# Tuning a nanobody against a Parcubacteria Clp protease subunit

A glutamate on a β-strand, right beside a loop lysine, is the landmark of this site, offering both a charged side chain and a backbone open to hydrogen bonding. The target is the ATP-dependent Clp protease proteolytic subunit from the Parcubacteria group, and the binder is a 123-residue nanobody.

Target sequence: MNSYIVFTAGVDKITAAKLRAAVTDAFNSGVKEITIFISSNGGDVFEGLGIAAFIRALEVPVVTHNIGQIDSVANVIFAAGKERLASPNSSFLFHGVVMNFEKVSLLESQLEEQLTNVKRLKESMATNYSSYTGVPVRVVNDLMAKGGGGFLSAKEALVLKIIDSIEDPIIPTGVNVISIGNS

Starting nanobody: QVQLVESGGGLVQAGGSLRLSCAASGRTFGIGIMAWFRQAPGKEREFVAAVKRNGATDYADSVKGRFTISRDNAKNTVFLQMNSLKPEDTAVYYCAASELYVLQRSGSYYDYWGQGTQVTVSS

Structure prediction before any mutation:
Amino acid sequence: MNSYIVFTAGVDKITAAKLRAAVTDAFNSGVKEITIFISSNGGDVFEGLGIAAFIRALEVPVVTHNIGQIDSVANVIFAAGKERLASPNSSFLFHGVVMNFEKVSLLESQLEEQLTNVKRLKESMATNYSSYTGVPVRVVNDLMAKGGGGFLSAKEALVLKIIDSIEDPIIPTGVNVISIGNS
Amino acid sequence: QVQLVESGGGLVQAGGSLRLSCAASGRTFGIGIMAWFRQAPGKEREFVAAVKRNGATDYADSVKGRFTISRDNAKNTVFLQMNSLKPEDTAVYYCAASELYVLQRSGSYYDYWGQGTQVTVSS
């Protein structure tokens, strides 16, 4: 018995709750494996890290499969899979942590505090990604440090051992499928 | 529905080799793992080897280094090359398949089974 989840959404409180519920429902149904097809621009770092940790805590194996582009914290969700696949034309995008400011004046000490916070979040994402995939943290940091983002094709991800195989997605007939889109 | 048909069994002297084949037919596009199990008379069925779609493998300790599992995804066929055969390898060998992707050693994870093929290793 297999369960399939299609996650084609950004990561926010609503979509994270839906993904967590779908994974929980699949786990509680007694399936022997869960497959999550992912295409996501990322989003909320805390929500993404929490989902990744939840996936890693399950004794039921979770297969994550990039079917489009996986960006930002969505890379950590993807990395949490016990096995990791990518479609041939899929890609991975890494970049540094982005912090948005809207028309505020900041003291020098507030700017330094924000930089410290960004660095801590980046370290957390890189450490978790490295721990889950086995990719050396220095390689992850290099991908995240590029100014225009670190882009990886499916083939490049395979060479780096981020993924186990390049495969088209497969969803058999007669299985349970849950689709999660943007809120 | 997936149907599995084994072939290649037979009688061989100790130290010899055999190659088992298992052809899958039916709705085969979703098969993630294929495996070989064996059952000697009066014993429980035991895991021998498994292979994923991407070719990654797992082996029981008792056969590691002597047996090689491989698969041809285009033909939906799995093979077991058995070298340096011993009398204790005598068993009915069963092909199994699952739509699961992650390699599994327990037979409870496999939904499809062949009829089995006899391998007899004489001393």
């Amino acid at each position: 018995m297999n369960s399939y989840i299609v996650f084609t959404a950004g990561v926010d409180k609503i979509t994270a709750a839906k993904l967590r519920a779908a994974v929980t429902d699949a786990f509680n149904s007694g399936v022997k494996e869960i497959t999550i097809f992912i295409s996501s621009n990322g989003g909320d770092v805390f929500e993404g890290l929490g989902i990744a940790a939840f996936i890693r805590a399950l004794e039921v194996p979770v297969v994550t499969h990039n079917i489009g582009q996986i960006d930002s914290v969505a890379n950590v969700i993807f990395a949490a899979g016990k096995e990791r696949l990518a479609s041939p034309n899929s890609s991975f995008l890494f970049h540094g942590v982005v912090m948005n400011f809207e028309k505020v004046s900041l003291l020098e000490s507030q700017l330094e505090e924000q930089l410290t916070n960004v660095k801590r979040l980046k370290e957390s994402m890189a450490t978790n990604y490295s721990s889950y995939t086995g990719v050396p943290v220095r390689v992850v940091n290099d991908l995240m440090a590029k100014g225009g983002g670190g882009f990886l094709s499916a083939k490049e991800a395979l060479v780096l051992k981020i993924i186990d195989s390049i495969e088209d997605p497969i969803i058999p007939t007669g299985v349970n499928v849950i689709s999660i889109g943007n809120s | 529905q997936v149907q599995l048909v084994e072939s290649g069994g037979g009688l061989v002297q100790a130290g010899g080799s055999l190659r088992l084949s298992c052809a899958a037919s039916g709705r085969t596009f979703g098969i993630g793992i294929m495996a070989w199990f064996r059952q000697a008379p009066g014993k429980e069925r035991e895991f021998v080897a498994a292979v994923k779609r991407n070719g990654a493998t797992d082996y029981a300790d008792s056969v590691k280094g002597r047996f090689t599992i491989s698969r041809d995804n285009a033909k939906n066929t799995v093979f077991l090359q058995m070298n340096s055969l011993k009398p204790e390898d005598t068993a009915v060998y069963y092909c199994a398949a699952s739509e699961l992707y992650v390699l599994q050693r327990s037979g409870s994870y496999y939904d499809y089974w062949g009829q089995g093929t006899q391998v007899t290793v004489s001393s």

All structures here are modelled, and every verdict on binding is a prediction drawn from those models, not a measurement. Numbering is sequential along each chain, with no antibody scheme applied.

That glutamate is target E33. At the start, binder Y101 and V102 in CDR3 make backbone hydrogen bonds to it, CDR2 forms salt bridges with target E83 and E167, and CDR1 meets target I170, P172 and T173. Each variant mutates the incumbent, meaning the best design so far, and is compared with it.

## 1. F29->T

For this binder, F29->T in CDR1 is predicted to be binding-neutral. Phenylalanine lies against target I170 and P172, whereas threonine only grazes I170. The ring's contacts seem dispensable, and the incumbent stays.

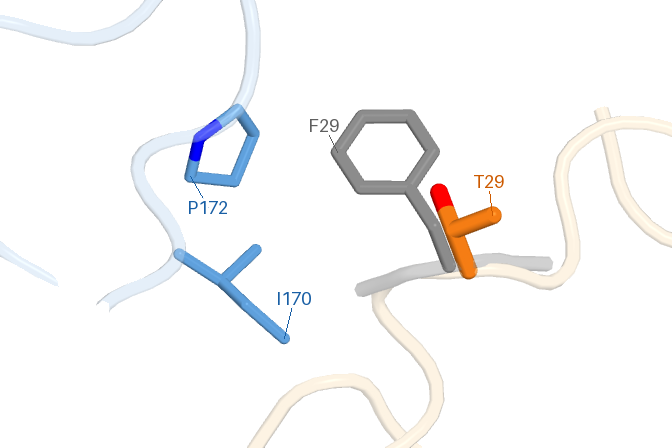
F29->T near target I170 and P172, with the old side chain gray, the new one orange and target residues blue. The close-ups each come from a single predicted structure, whose polar contacts are dashed; some don't hold up in repeat predictions, and the text doesn't count them.

## 2. L100->I

Following L100->I in CDR3, the target should be bound about as well as by the incumbent. Leucine rests against target K32 and E33, while isoleucine keeps only E33. Similar size and hydrophobicity probably make the swap tolerable, but leucine stays.

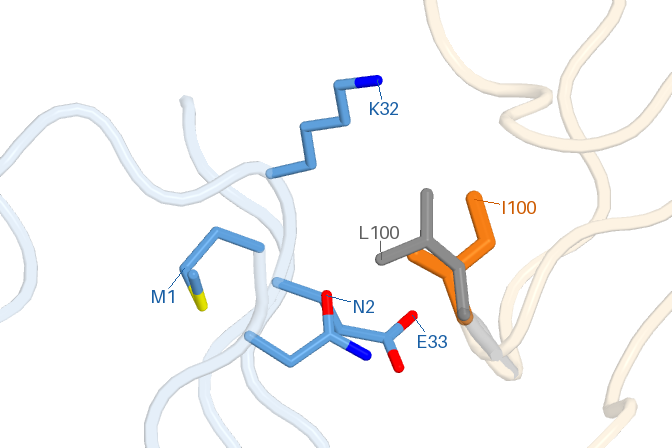
L100->I with target M1, N2, K32 and E33.

## 3. V102->Y

From what the model says, V102->Y in CDR3 likely diminishes binding sharply. Besides its backbone bond to target E33, valine fits against target P61, K82 and E83. With tyrosine, the nanobody cannot be placed reliably. The ring may be hard to accommodate in this binder's current arrangement, so valine remains.

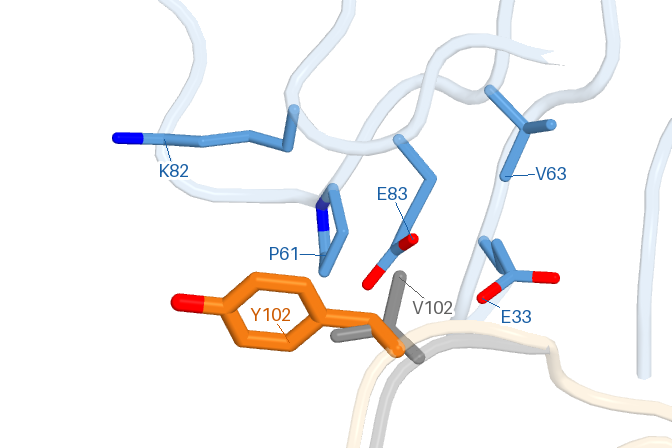
V102->Y with target E33, P61, V63, K82 and E83.

## 4. L100->D

L100->D is predicted to hinder binding severely, and is dropped. Leucine's contacts with target K32 and E33 give way to an uncertain complex. Aspartate plausibly fails on both shape and charge, offering less nonpolar surface and putting a carboxylate near target E33.

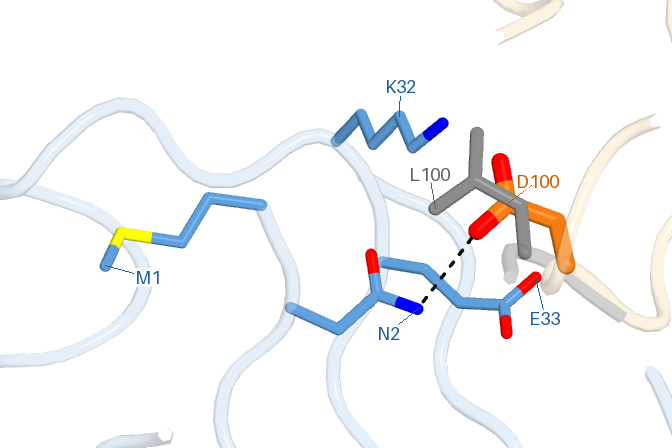
L100->D with target M1, N2, K32 and E33.

## 5. R53->M

Following R53->M in CDR2, the target is expected to be bound far worse than by the incumbent. Arginine forms a salt bridge with target E167, which methionine cannot do, and no dependable binding arrangement emerges. The charged tip may matter beside this acidic stretch, and arginine stays.

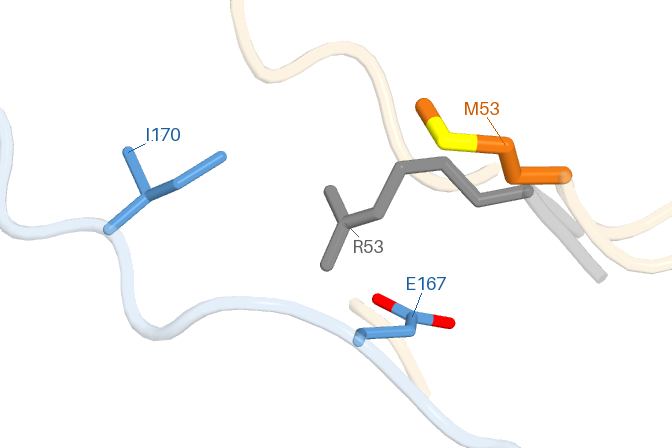
R53->M with target E167 and I170.

## 6. V102->M

The model says V102->M likely enhances binding. Methionine preserves the backbone bond to target E33 and the contacts with P61, K82 and E83, then reaches target V63 as well. Binder Y101 also settles against target E167. A longer, flexible side chain seems to fill space that valine leaves open, and this becomes the incumbent.

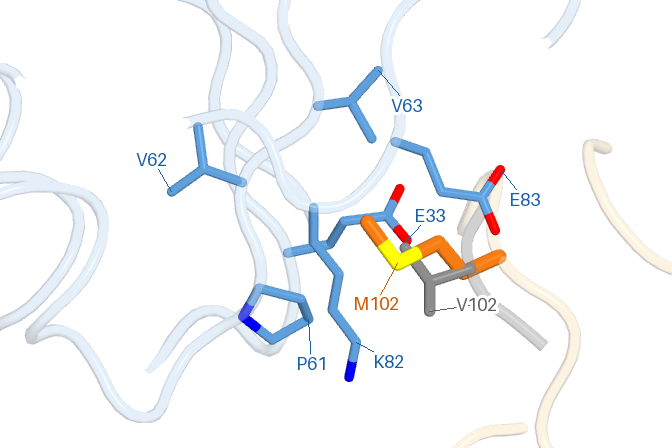
V102->M with target E33, P61, V62, V63, K82 and E83.

## 7. R53->Q

For this binder, R53->Q is predicted to hinder binding. In the new incumbent, arginine leans on target I170. Glutamine hardly reaches it, and binder L100 loses touch with target M1. Since methionine also fares badly, arginine's combination of length and charge may be what counts, and it is retained.

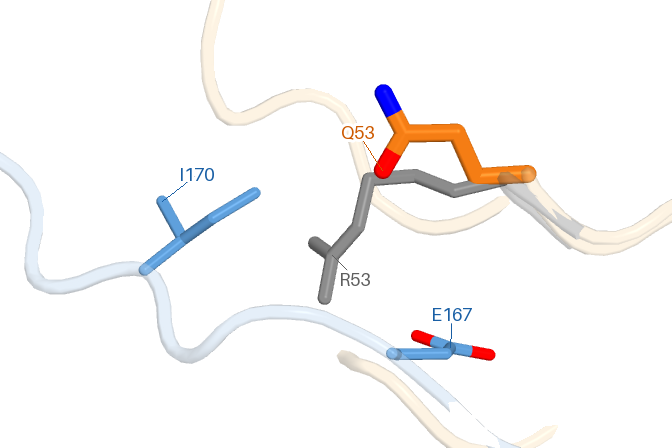
R53->Q with target E167 and I170.

## 8. S98->L

With S98->L in CDR3, predicted binding is far worse than the incumbent's. Serine has no lasting contact with the target, yet leucine leaves the model unsure where the nanobody sits. The contacts don't explain this, though added bulk might distort CDR3. Serine stays.

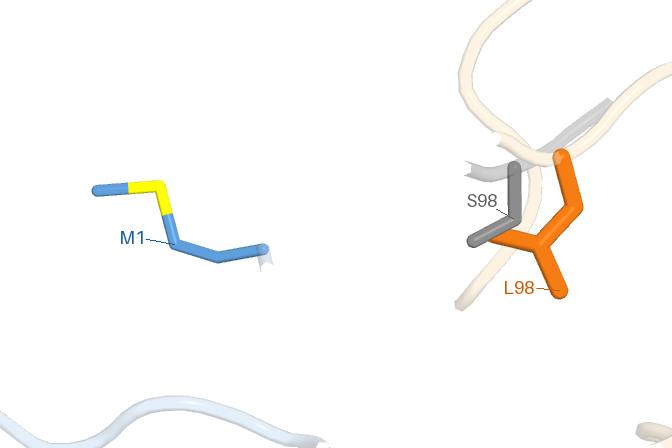
S98->L with target M1.

## 9. G30->K

According to the model, G30->K in CDR1 likely diminishes binding substantially. Both residues merely brush target P172, but elsewhere binder R53 loses target I170, and binder L100 and D111 lose target M1. Glycine may permit a loop shape that supports these other contacts, and it is kept.

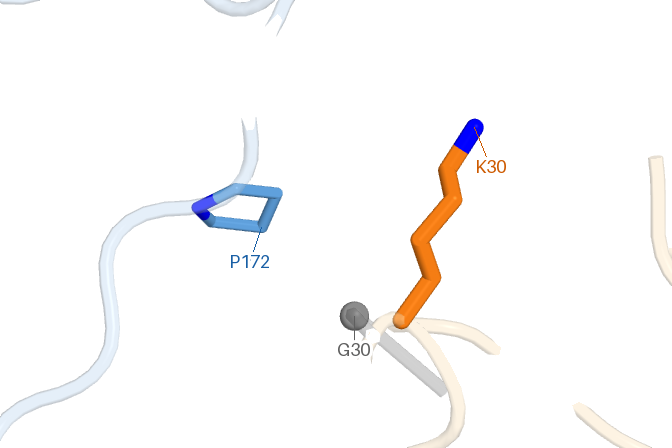
G30->K with target P172.

## 10. Y101->S

Y101->S in CDR3 is expected to hinder binding badly. Tyrosine makes a backbone bond to target E33, lies across target V63, E83, L85 and E167, and hydrogen-bonds to E167. With serine, no trustworthy complex forms. Serine still has a backbone and a hydroxyl, so the ring's bulk and reach are probably what is missed. The incumbent stands.

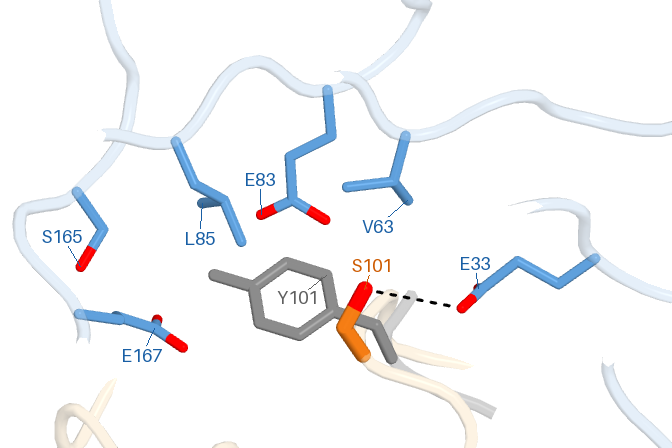
Y101->S with target E33, V63, E83, L85, S165 and E167.

## 11. L100->G

Following L100->G, the target should be bound much more weakly than by the incumbent. Leucine now touches target M1, N2, K32 and E33, while the glycine variant has no well-defined placement. Removing the side chain probably sacrifices packing and loosens the loop, so leucine remains.

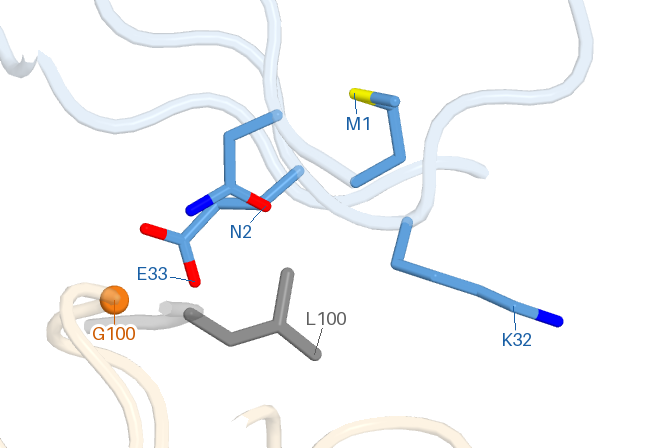
L100->G with target M1, N2, K32 and E33.

## 12. Q104->R

From what the model says, Q104->R in CDR3 likely enhances binding. Glutamine makes no consistent contact, but arginine forms a salt bridge with target E33 and a hydrogen bond to the backbone of target K32. Binder M102 gains packing against E33, while binder S108 gives up its backbone bond to K32. The new charge pair appears to outweigh that loss, and R104 joins M102 in the incumbent.

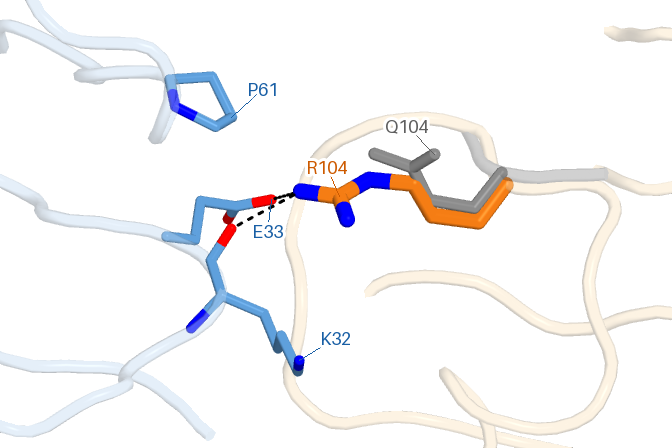
Q104->R with target K32, E33 and P61.

## 13. S108->V

For this binder, S108->V in CDR3 is computed to be binding-neutral. Either residue only skims target M1, so valine probably has little to bury. A hydrogen bond appears between binder N54 and target E167 without a clear payoff, and serine stays.

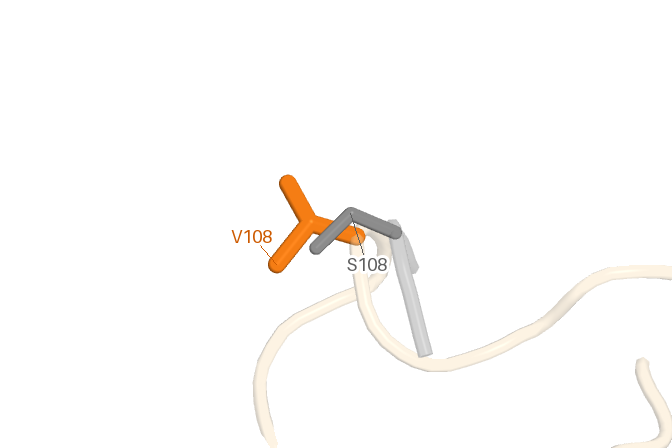
S108->V, with no target residue close enough to be drawn.

## 14. L100->F

After L100->F, the target is predicted to be bound worse than by the incumbent. Both side chains meet target M1, K32 and E33, so the contacts offer no explanation. Alongside the earlier swaps, the result suggests a preference for a medium-sized aliphatic residue. Leucine is retained.

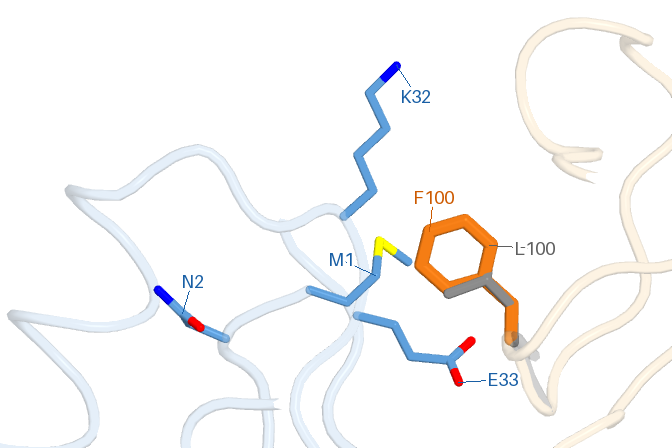
L100->F with target M1, N2, K32 and E33.

## 15. G32->M, A56->Y and M102->Y

The model says G32->M in CDR1, A56->Y in CDR2 and M102->Y in CDR3 together likely enhance binding, making this the incumbent. Binder G32 and A56 have no stable contacts, whereas M32 sits against target I170 and P172, and Y56 against target S165 and E167. Y102 keeps the backbone bond to target E33 and contacts with V63 and E83, trades P61 and K82 for L85 and D164, and hydrogen-bonds to D164.

The nanobody also shifts on the target. Binder K52 gains a salt bridge and N54 a hydrogen bond to target E167, and binder R53 reaches target P172. Binder R27 releases target T173, and F29 leaves the patch that M32 now covers.

No single mutation can take the credit. Tyrosine at 102 fares very poorly in variant 3, so its fit here presumably depends on the other changes and the shifted position.

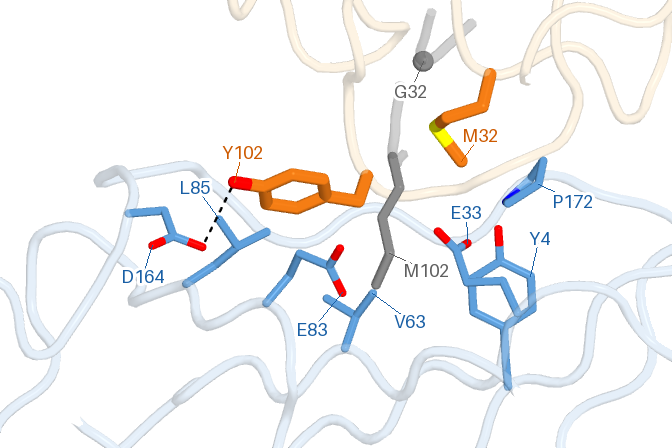
M102->Y and G32->M with target Y4, E33, V63, E83, L85, D164 and P172.

## The resulting design

Variant 15 is the best overall, carrying G32->M, A56->Y, V102->Y and Q104->R relative to the start. It is predicted to bind far better than the starting nanobody, through a confidently modelled interface.

Final nanobody: QVQLVESGGGLVQAGGSLRLSCAASGRTFGIMIMAWFRQAPGKEREFVAAVKRNGYTDYADSVKGRFTISRDNAKNTVFLQMNSLKPEDTAVYYCAASELYYLRRSGSYYDYWGQGTQVTVSS

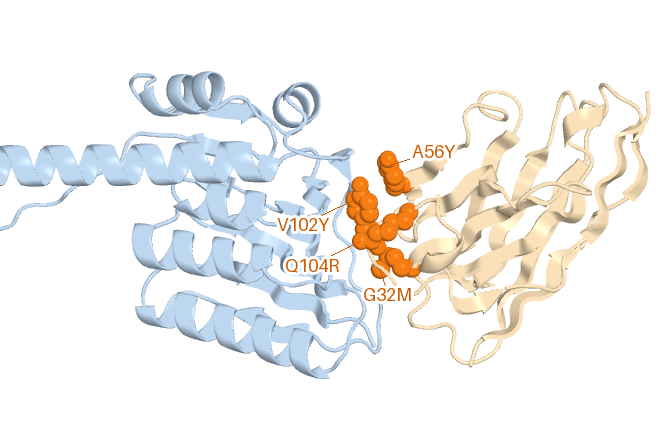
The whole final complex, with the target pale blue, the binder pale orange and side chains that differ from the start as orange spheres.

## What this target wants

The predictions favor a CDR3 held to target E33 by backbone hydrogen bonds from binder positions 101 and 102. Position 101 wants tyrosine, which finally covers target Y4, T35, F37, V63, H65, L85 and I170 and hydrogen-bonds to H65. Position 100 suits leucine or isoleucine. At 102, methionine helps as a single change, while tyrosine is supported only in the final combination.

Around that core, the models favor complementary charges: binder R104 with target E33 and E83, binder K52 with target E167, and binder D111 with target K32. Arginine is preferred at binder position 53, where it ends up against target I170 and P172. Binder M32 shares that nonpolar patch and Y56 lies along target S165 and E167, though neither is tested alone.

The predictions argue against aspartate, glycine or phenylalanine at binder position 100, serine at 101, and methionine or glutamine at 53. They also disfavor lysine at G30 and leucine at S98, a reminder that small residues with little target contact can still matter.